# Editing a minibinder against molybdenum cofactor guanylyltransferase

The target was molybdenum cofactor guanylyltransferase from an Oceanospirillaceae bacterium.

Target sequence: MLDLDKVVGVILAGGQARRMGGADKPLTQISGKPLLEYVVQRAQHQLTHLVLNANGDGERYGQFALPVQEDIVPDFAGPLAGVLSAMAWARAFQPQATHVITVAADTPFYPQDYVARMLAAVDERRPLACASYQGRTQPVFGLWPVDLHNELHQALVEEGIHKVDLFTARYGMADVQFDHIPYNPFFNVNRIDDVAEGEALFAAHVAYEAPVVV

Starting binder: MDYADLSEKERAELFKAFAEEQAKRHKEKYGEDPKPNQNFRYRDEETGEIVQVPFFFSSRKSRRERYEAYAEFLEENGYNVKNGIERYLEELR

In silico complex, binder last:
């Protein structure tokens, strides 16, 4: 099984950050806490090495005390650009790392066993992994070999491939199902109405929101 | 001595030394302890605990400038950064 010390976690907060009267989407509050705080705390319980992928002034996320990586391919948007930037960062500052694992900054209740199950799923025939729930893949929740840096750079920059599934189709990929969870753990917050739904979901399933003790 | 060949613990110790030097400079310039806004995290192999080391405190420096300062610190302390950090800085816009 892949060692946690060889994995860099990346919280993908870039791309769609909007400035609306001083409020960033990742700083939108659920039950009095920023959305990103839920995501970071969940990641900190599962991972040793964490970076935040965010464009613009990274100082606005200083309260989370994580390294903030800049986009190394600024003309390209989407999760693949964030993955590439994390691979480059890992090669420089965590060269023992063999993998990057990604989470979305708008998914506050993603599985507390996410990292453990993803790491257990990869092997020589399936070097990548992607999460799924009830038959729906979650492309932003993936496990990526750092050694794919040059191939991903070429795909994104020279071949114009921006969709996760188009890139990962080149490789063997484990489908990691989280169907044991009685609610959609990949519920994401895109608008204000989603906040109330998220709070209701959390209240209804508090047992699954308790920290996983390993 | 190549930075990339160091152990995780050795890299964390260098990062800690850099952060302490920056904190000292900040206190000398402004008369107060700095507030951390980034941490480097690693697992201590002997205790199993996650160790957090503060990383830079100035709101006026870009992320690039912070990593450039770290690379300069490493070179001043005899470490080669050409195969890792310097290449990253070249990729960073």
């Amino acid at each position: 099984m892949l060692d946690l010390d060889k994995v860099v976690g990346v919280i993908l907060a870039g791309g769609q950050a909007r400035r609306m009267g001083g409020a960033d989407k990742p700083l939108t509050q659920i039950s009095g806490k920023p959305l990103l705080e839920y995501v970071v705390q969940r990641a900190q319980h599962q991972l040793t090495h964490l970076v935040l992928n965010a464009n613009g002034d990274g100082e606005r996320y200083g309260q989370f005390a994580l390294p903030v990586q800049e986009d190394i391919v600024p003309d390209f948007a989407g999760p693949l650009a964030g993955v590439l930037s994390a691979m480059a960062w890992a090669r420089a500052f965590q060269p023992q790392a063999t993998h990057v694992i990604t989470v979305a900054a708008d998914t506050p209740f993603y599985p507390q066993d996410y990292v453990a199950r993803m790491l257990a799923a990869v092997d020589e025939r399936r070097p990548l992994a992607c999460a799924s729930y009830q038959g729906r893949t979650q492309p932003v929740f993936g496990l990526w070999p750092v050694d794919l840096h040059n191939e991903l750079h070429q795909a994104l920059v020279e071949e114009g491939i921006h969709k996760v599934d188009l890139f990962t189709a080149r490789y063997g990929m484990a489908d990691v199902q989280f169907d044991h969870i009685p609610y959609n753990p990949f519920f994401n917050v895109n608008r204000i109405d989603d906040v109330a739904e998220g709070e209701a979901l959390f209240a209804a399933h508090v047992a699954y929101e308790a920290p996983v003790v390993v | 001595m190549d930075y990339a060949d160091l152990s995780e613990k050795e890299r964390a110790e260098l990062f800690k030394a850099f952060a302490e030097e920056q904190a000292k400079r900040h206190k000398e310039k402004y008369g107060e302890d700095p507030k951390p806004n980034q941490n480097f995290r690693y697992r201590d192999e002997e205790t199993g605990e996650i160790v957090q080391v503060p990383f830079f405190f100035s709101s006026r420096k870009s992320r690039r400038e912070r990593y450039e300062a770290y690379a300069e610190f490493l070179e001043e302390n005899g470490y080669n950064v050409k195969n890792g950090i310097e290449r990253y800085l070249e990729e960073l816009r």

Every structure and binding outcome here was predicted by computation, and none was measured.

## R to Y at position 41, S to E at 58, I to L at 85

Binder R41, in strand 1, lay against target Q44 and hydrogen-bonded to the target backbone at L47 and T48, while its own backbone bonded to target H49. Binder S58, in a loop, grazed target E59, and I85 in helix 3 rested on target A92 and F93.

My read on these edits was a large loss in predicted affinity. The mutant could not be placed reliably on the target. Tyrosine cannot reproduce arginine's spread of hydrogen-bond donors, and the new glutamate may have repelled target E59, but neither explanation was tested alone.

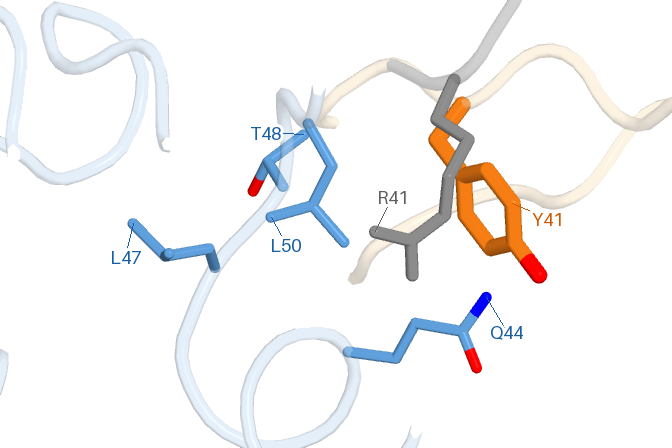
R to Y at position 41, overlaid on the earlier pose near target Q44, L47, T48 and L50, with the old side chain gray, the new one orange and the target blue. Each close-up shows one of several predicted models, with close polar atoms joined by dashes; the description keeps to bonds found in a majority of the models.

## N to Q at position 39, G to V at 84, Y to M at 88

Binder N39 in strand 1 shared a backbone hydrogen bond with target A65, and loop residue G84 brushed target A92. Binder Y88 in helix 3 covered target A88, W89, A92 and F93.

My guess from the prediction was that these edits greatly weakened binding. No dependable pose emerged. Methionine may have covered that hydrophobic patch less well than a flat ring, or valine may have strained a loop suited to glycine.

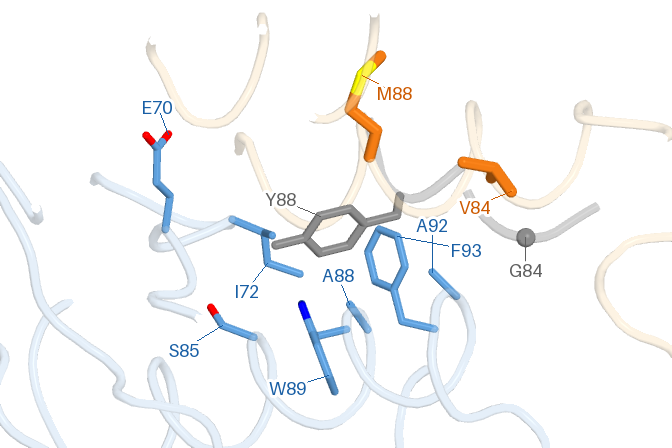
Y to M at position 88 and G to V at 84, overlaid on the earlier pose near target A88, W89, A92 and F93.

## E to R at position 8, N to E at 37, R to F at 43

Binder E8 in helix 1 hydrogen-bonded to target H49 and sat near the like charge of target D5. In strand 1, N37 skimmed target E59, G62, A65 and L66, while R43 formed a salt bridge with target D5 and a hydrogen bond with T48.

Predicted binding after these edits was sharply reduced, and the pose was uncertain. Phenylalanine could supply neither of R43's polar interactions, a plausible cost, though the other edits may have contributed.

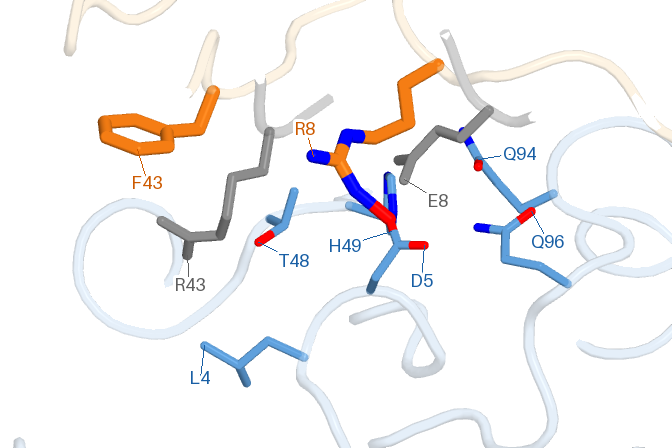
E to R at position 8 and R to F at 43, near target D5, T48 and H49.

## Q to L at position 38, R to Y at 66, E to Q at 91

Binder Q38 in strand 1 lay against target L66 and P67, and R66 in helix 2 formed a salt bridge with target E59. Binder E91 in helix 3 touched target I72 and hydrogen-bonded to H149.

My read was probably no real difference in predicted affinity, so the starting design remained the current lead. Glutamine kept the contacts of E91, leucine only grazed the target, and tyrosine made no lasting contact. Binder R63 also lost its bonds to the target backbone at A54 and G56. Those bonds and the salt bridge seemed dispensable, unless something offset their loss.

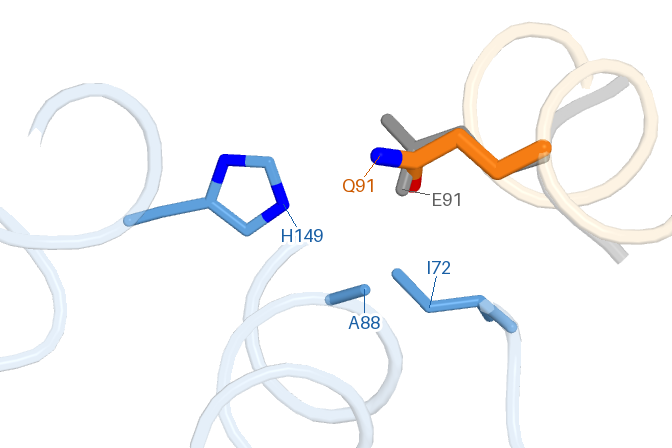
E to Q at position 91, near target I72, A88 and H149.

## N to V at position 37

Binder N37 in strand 1 made only glancing contact with target E59, G62, A65 and L66.

My guess from the modelling was that this edit strengthened binding, and the mutant became the current lead. Valine skimmed the same residues, so contacts did not explain the gain. Its branched side chain favors strand geometry and may have steadied the segment that paired with the target backbone.

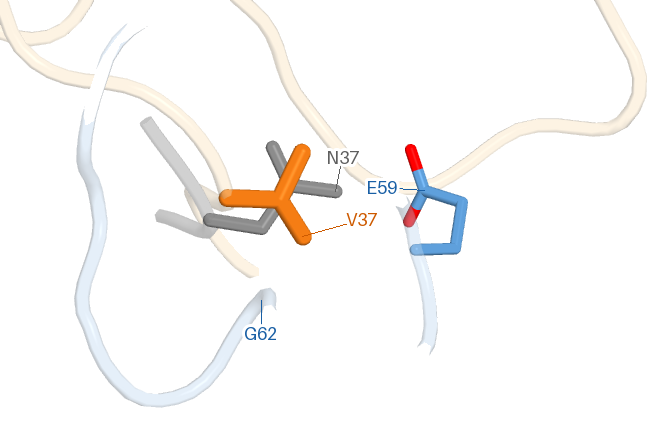
N to V at position 37, near target E59 and G62.

## E to L at position 91

In the current lead, binder E91 still leaned on target I72 and hydrogen-bonded to H149.

Predicted binding after this edit was tentatively unchanged, and the edit was not kept. Leucine retained the I72 contact but lost the hydrogen bond, suggesting that this bond mattered little.

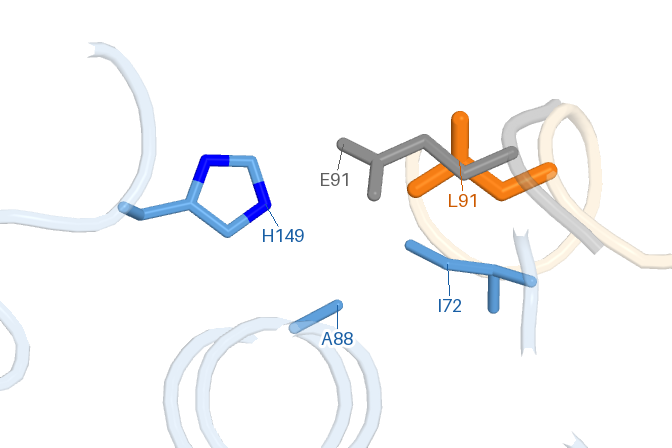
E to L at position 91, near target I72, A88 and H149.

## R to M at position 93

R93, the binder's last residue, brushed target I72 and P74.

My read was probably no real change in computed affinity, and the current lead stayed. Methionine made no persistent contact, as might be expected of a loose chain end that contributed little.

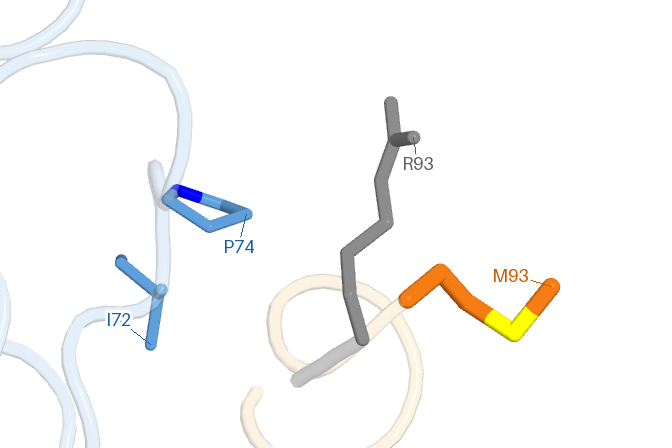
R to M at position 93, near target I72 and P74.

## E to R at position 8, E to K at 91, R to S at 93

Binder E8 now hydrogen-bonded to both H49 and Q96 of the target. Binder E91 met target I72 and H149, and R93 grazed target I72 and P74.

My guess was that these edits weakened predicted binding greatly. The mutant found no trustworthy placement. Arginine at position 8 had now appeared in two such mutants, making it a suspect, but lysine at 91 also reversed a charge, close to target R91.

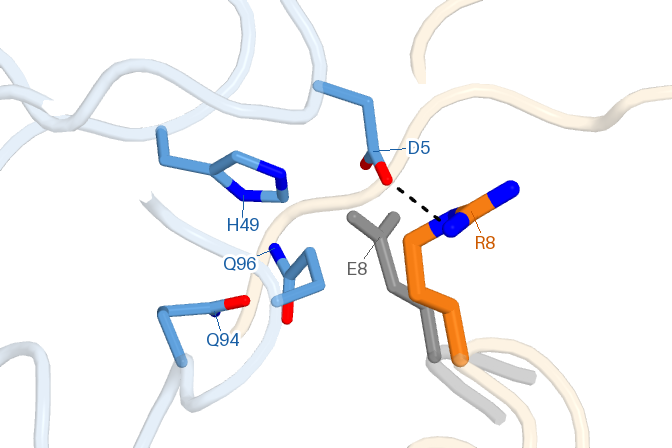
E to R at position 8, near target D5, H49, Q94 and Q96.

## Y to A at position 42, Y to M at 88, E to Q at 91

Binder Y42 in strand 1 lightly touched target T48 and H49. Binder Y88 covered the patch around target W89, and E91 met target I72 and H149.

Modelled binding after these edits was much reduced, with no reliable pose. Glutamine at 91 had been tolerated earlier, so suspicion fell on the lost rings. Binder Y88 probably mattered for covering the target, while Y42 may have supported the binder's own fold.

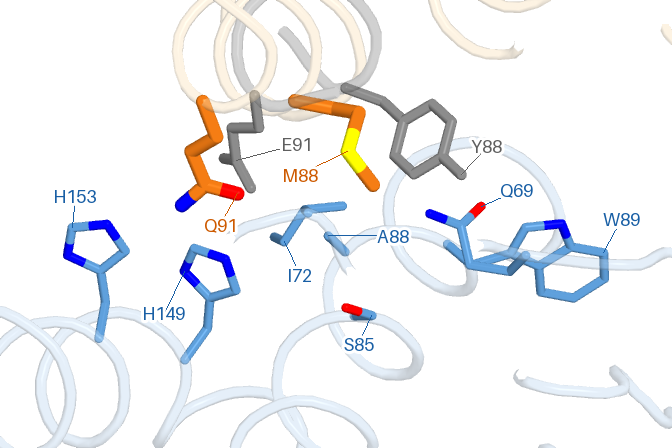
Y to M at position 88 and E to Q at 91, near target I72, A88, W89 and H149.

## P to V at position 36, Q to G at 38, R to S at 63

Binder P36, in a loop, had no lasting target contact, and Q38 lay against target L66 and P67. Binder R63 in helix 2 touched target V68, bonded to its backbone and formed a salt bridge with target E70.

My read was probably a gain in predicted affinity, and this mutant became the current lead. Serine kept the V68 bond without the salt bridge, while V36 and G38 only brushed the target. Binder V37 settled against target G62, binder F56 against target P67, and the backbone of binder S59 bonded to target E59, although binder E8 lost target Q96. Smaller side chains may have allowed a closer approach, but no edit could be credited alone.

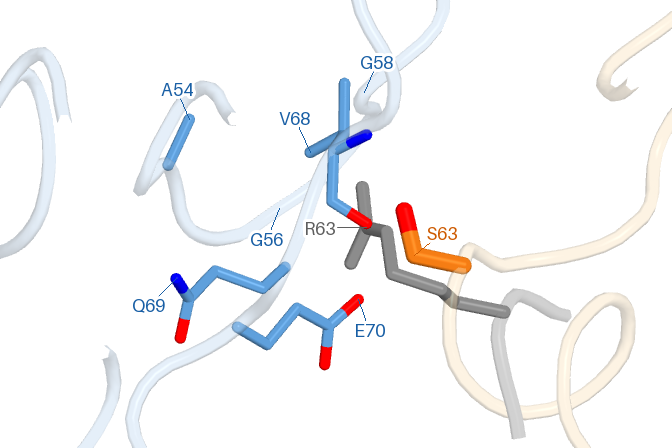
R to S at position 63, near target V68, Q69 and E70.

## R to Q at position 11, Y to E at 67, E to M at 91

Binder R11 in helix 1 rested on target P95 and hydrogen-bonded to Q96. Binder Y67 in helix 2 touched target F93 and bonded to W89 and the V68 backbone. Binder E91 met target I72 and H149, and now had a salt bridge to target R91.

My guess was that these edits greatly weakened modelled binding. Glutamine lost the Q96 bond, glutamate kept only the F93 contact, and methionine touched I72 and H149 without polar bonds. Since leucine had been tolerated at 91, the other edits looked likelier causes, particularly placing a charge against an aromatic patch.

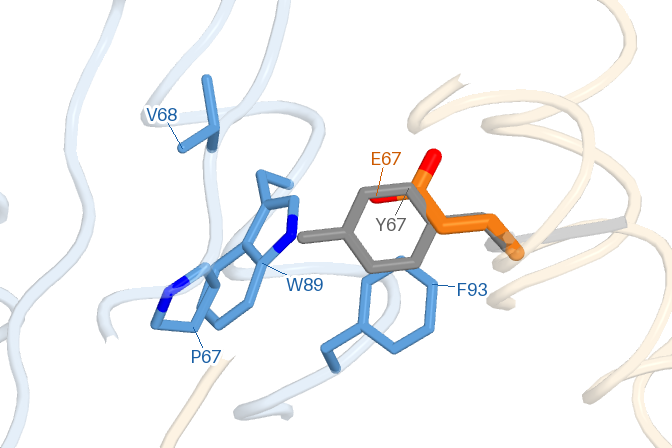
Y to E at position 67, near target P67, V68, W89 and F93.

## A to V at position 4, Y to A at 88, E to D at 91

Binder A4, in a loop, grazed target P95. Binder Y88 spanned target A88, W89, A92 and F93, and E91 engaged target I72, R91 and H149.

Predicted binding after these edits was tentatively reduced. Valine gained contact with target P95 and Q96, and aspartate kept the polar bonds but lost I72. Alanine reached only target R91 and A92. Uncovering target W89 and F93 at this position probably outweighed the contacts gained elsewhere.

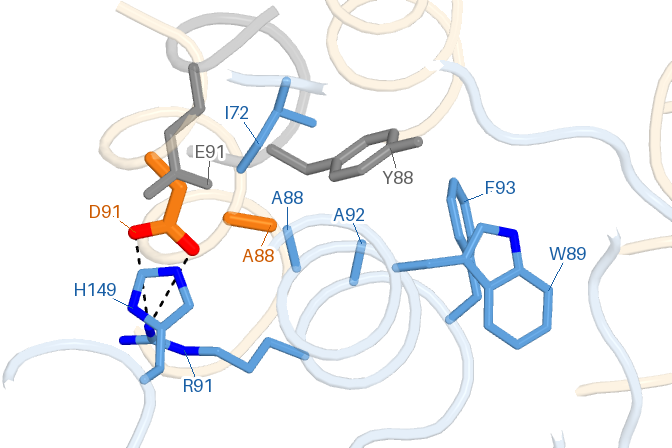
Y to A at position 88 and E to D at 91, near target W89, R91, F93 and H149.

## F to L at position 57, S to P at 59, L to I at 92

Binder F57 in strand 2 brushed target E59, to which the backbone of loop residue S59 hydrogen-bonded. Binder L92 in helix 3 rested on target I72.

My read was a large loss in computed affinity. Isoleucine still met I72, but leucine made no steady contact and proline only grazed E59. Proline lacks a backbone NH and restricts loop shape, which may explain the lost bond. Removing F57's ring could also have loosened the fold.

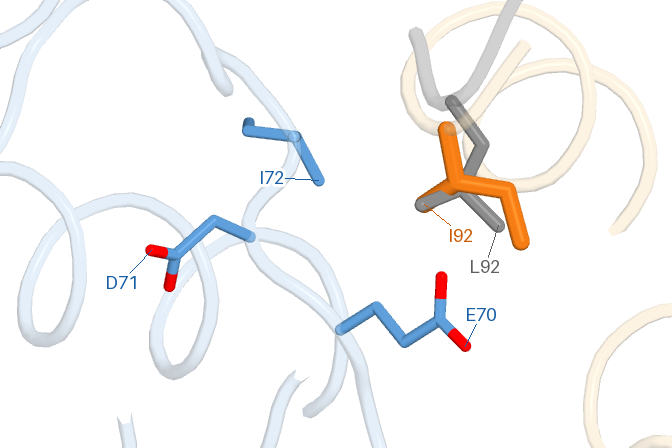
L to I at position 92, near target E70, D71 and I72.

## F to A at position 56, S to L at 63, R to M at 66

Binder F56 in strand 2 lay over target P67 and V68. Binder S63 bonded to the target's V68 backbone, and R66 paired with target E59.

My guess was that these edits weakened predicted binding substantially. Alanine and methionine lost steady contact, while leucine touched target V68 and E70 without the hydrogen bond. Losing R66 had been tolerated in an earlier design, so the missing ring or backbone bond seemed likelier causes.

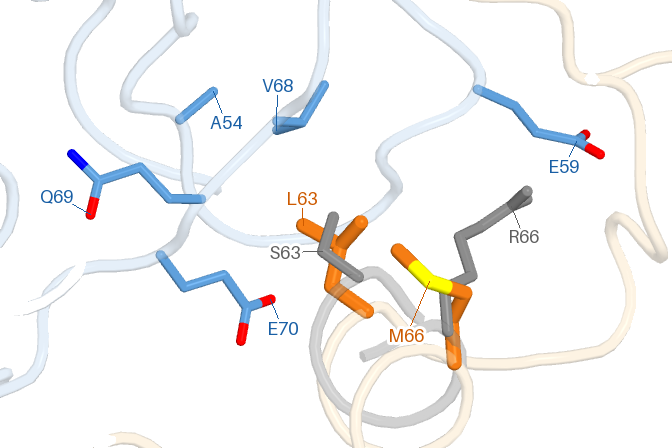
S to L at position 63 and R to M at 66, near target E59, V68 and E70.

## R to W at position 43

Binder R43 lay against target D5, formed a salt bridge with it and hydrogen-bonded to target T48.

Predicted binding after this edit was tentatively reduced, and the edit was not kept. Tryptophan merely brushed T48. This acidic, polar site apparently suited a flexible positive side chain better than a ring, consistent with the earlier phenylalanine mutant.

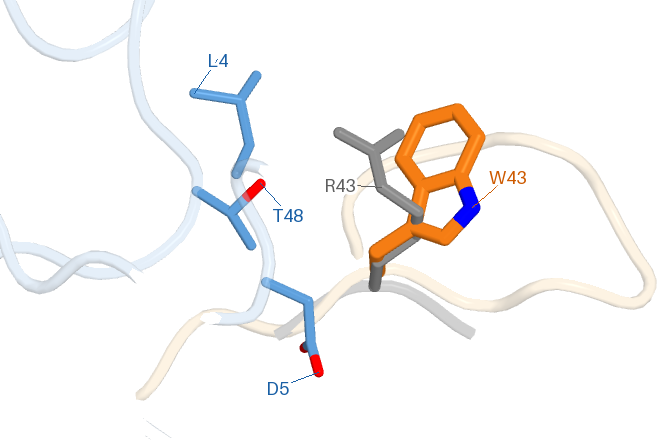
R to W at position 43, near target L4, D5 and T48.

## What the target wants from a binder

The best design carried P to V at position 36, N to V at 37, Q to G at 38 and R to S at 63. It was predicted to bind far better than the start, with a confidently modelled interface.

Final binder: MDYADLSEKERAELFKAFAEEQAKRHKEKYGEDPKVVGNFRYRDEETGEIVQVPFFFSSRKSSRERYEAYAEFLEENGYNVKNGIERYLEELR

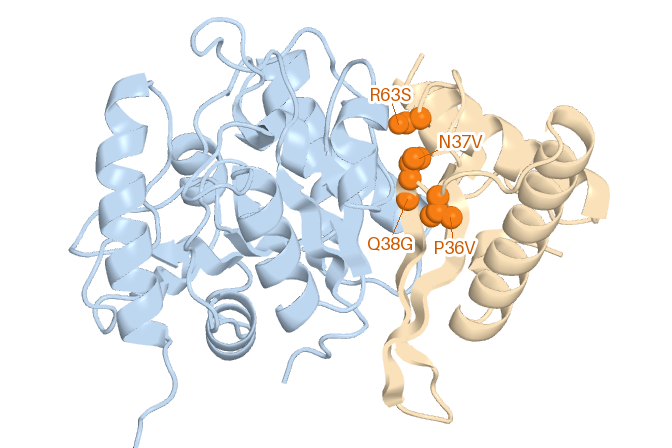
The whole final complex, with the target pale blue, the binder pale orange and the side chains that differ from the start as orange spheres.

Along strand 1, the predictions favored valine at binder position 37 and arginine at 43, facing target D5 and T48. Only these preferences were isolated by single edits, so the rest are less certain. The best design also kept the backbone pairing of binder N39 with target A65, and R41's bonds to the target backbone.

The predictions favored aromatic side chains over the target's hydrophobic patches: binder Y67 and Y88 on target W89 and F93, and binder F56 on target P67 and V68. Position 63 appeared to suit a small residue able to hydrogen-bond to the target's V68 backbone, alongside glycine at 38 and valine at 36. Binder E8 and R11 supplied polar partners for target H49 and Q96, respectively.

Binder position 93 tolerated methionine, and 91 tolerated leucine or glutamine, though both were tested before the target R91 salt bridge appeared. The predictions argued against replacing the contacting tyrosines or F56 with smaller residues, putting rings at 41 or 43, reversing the charge at 8, and placing proline at 59.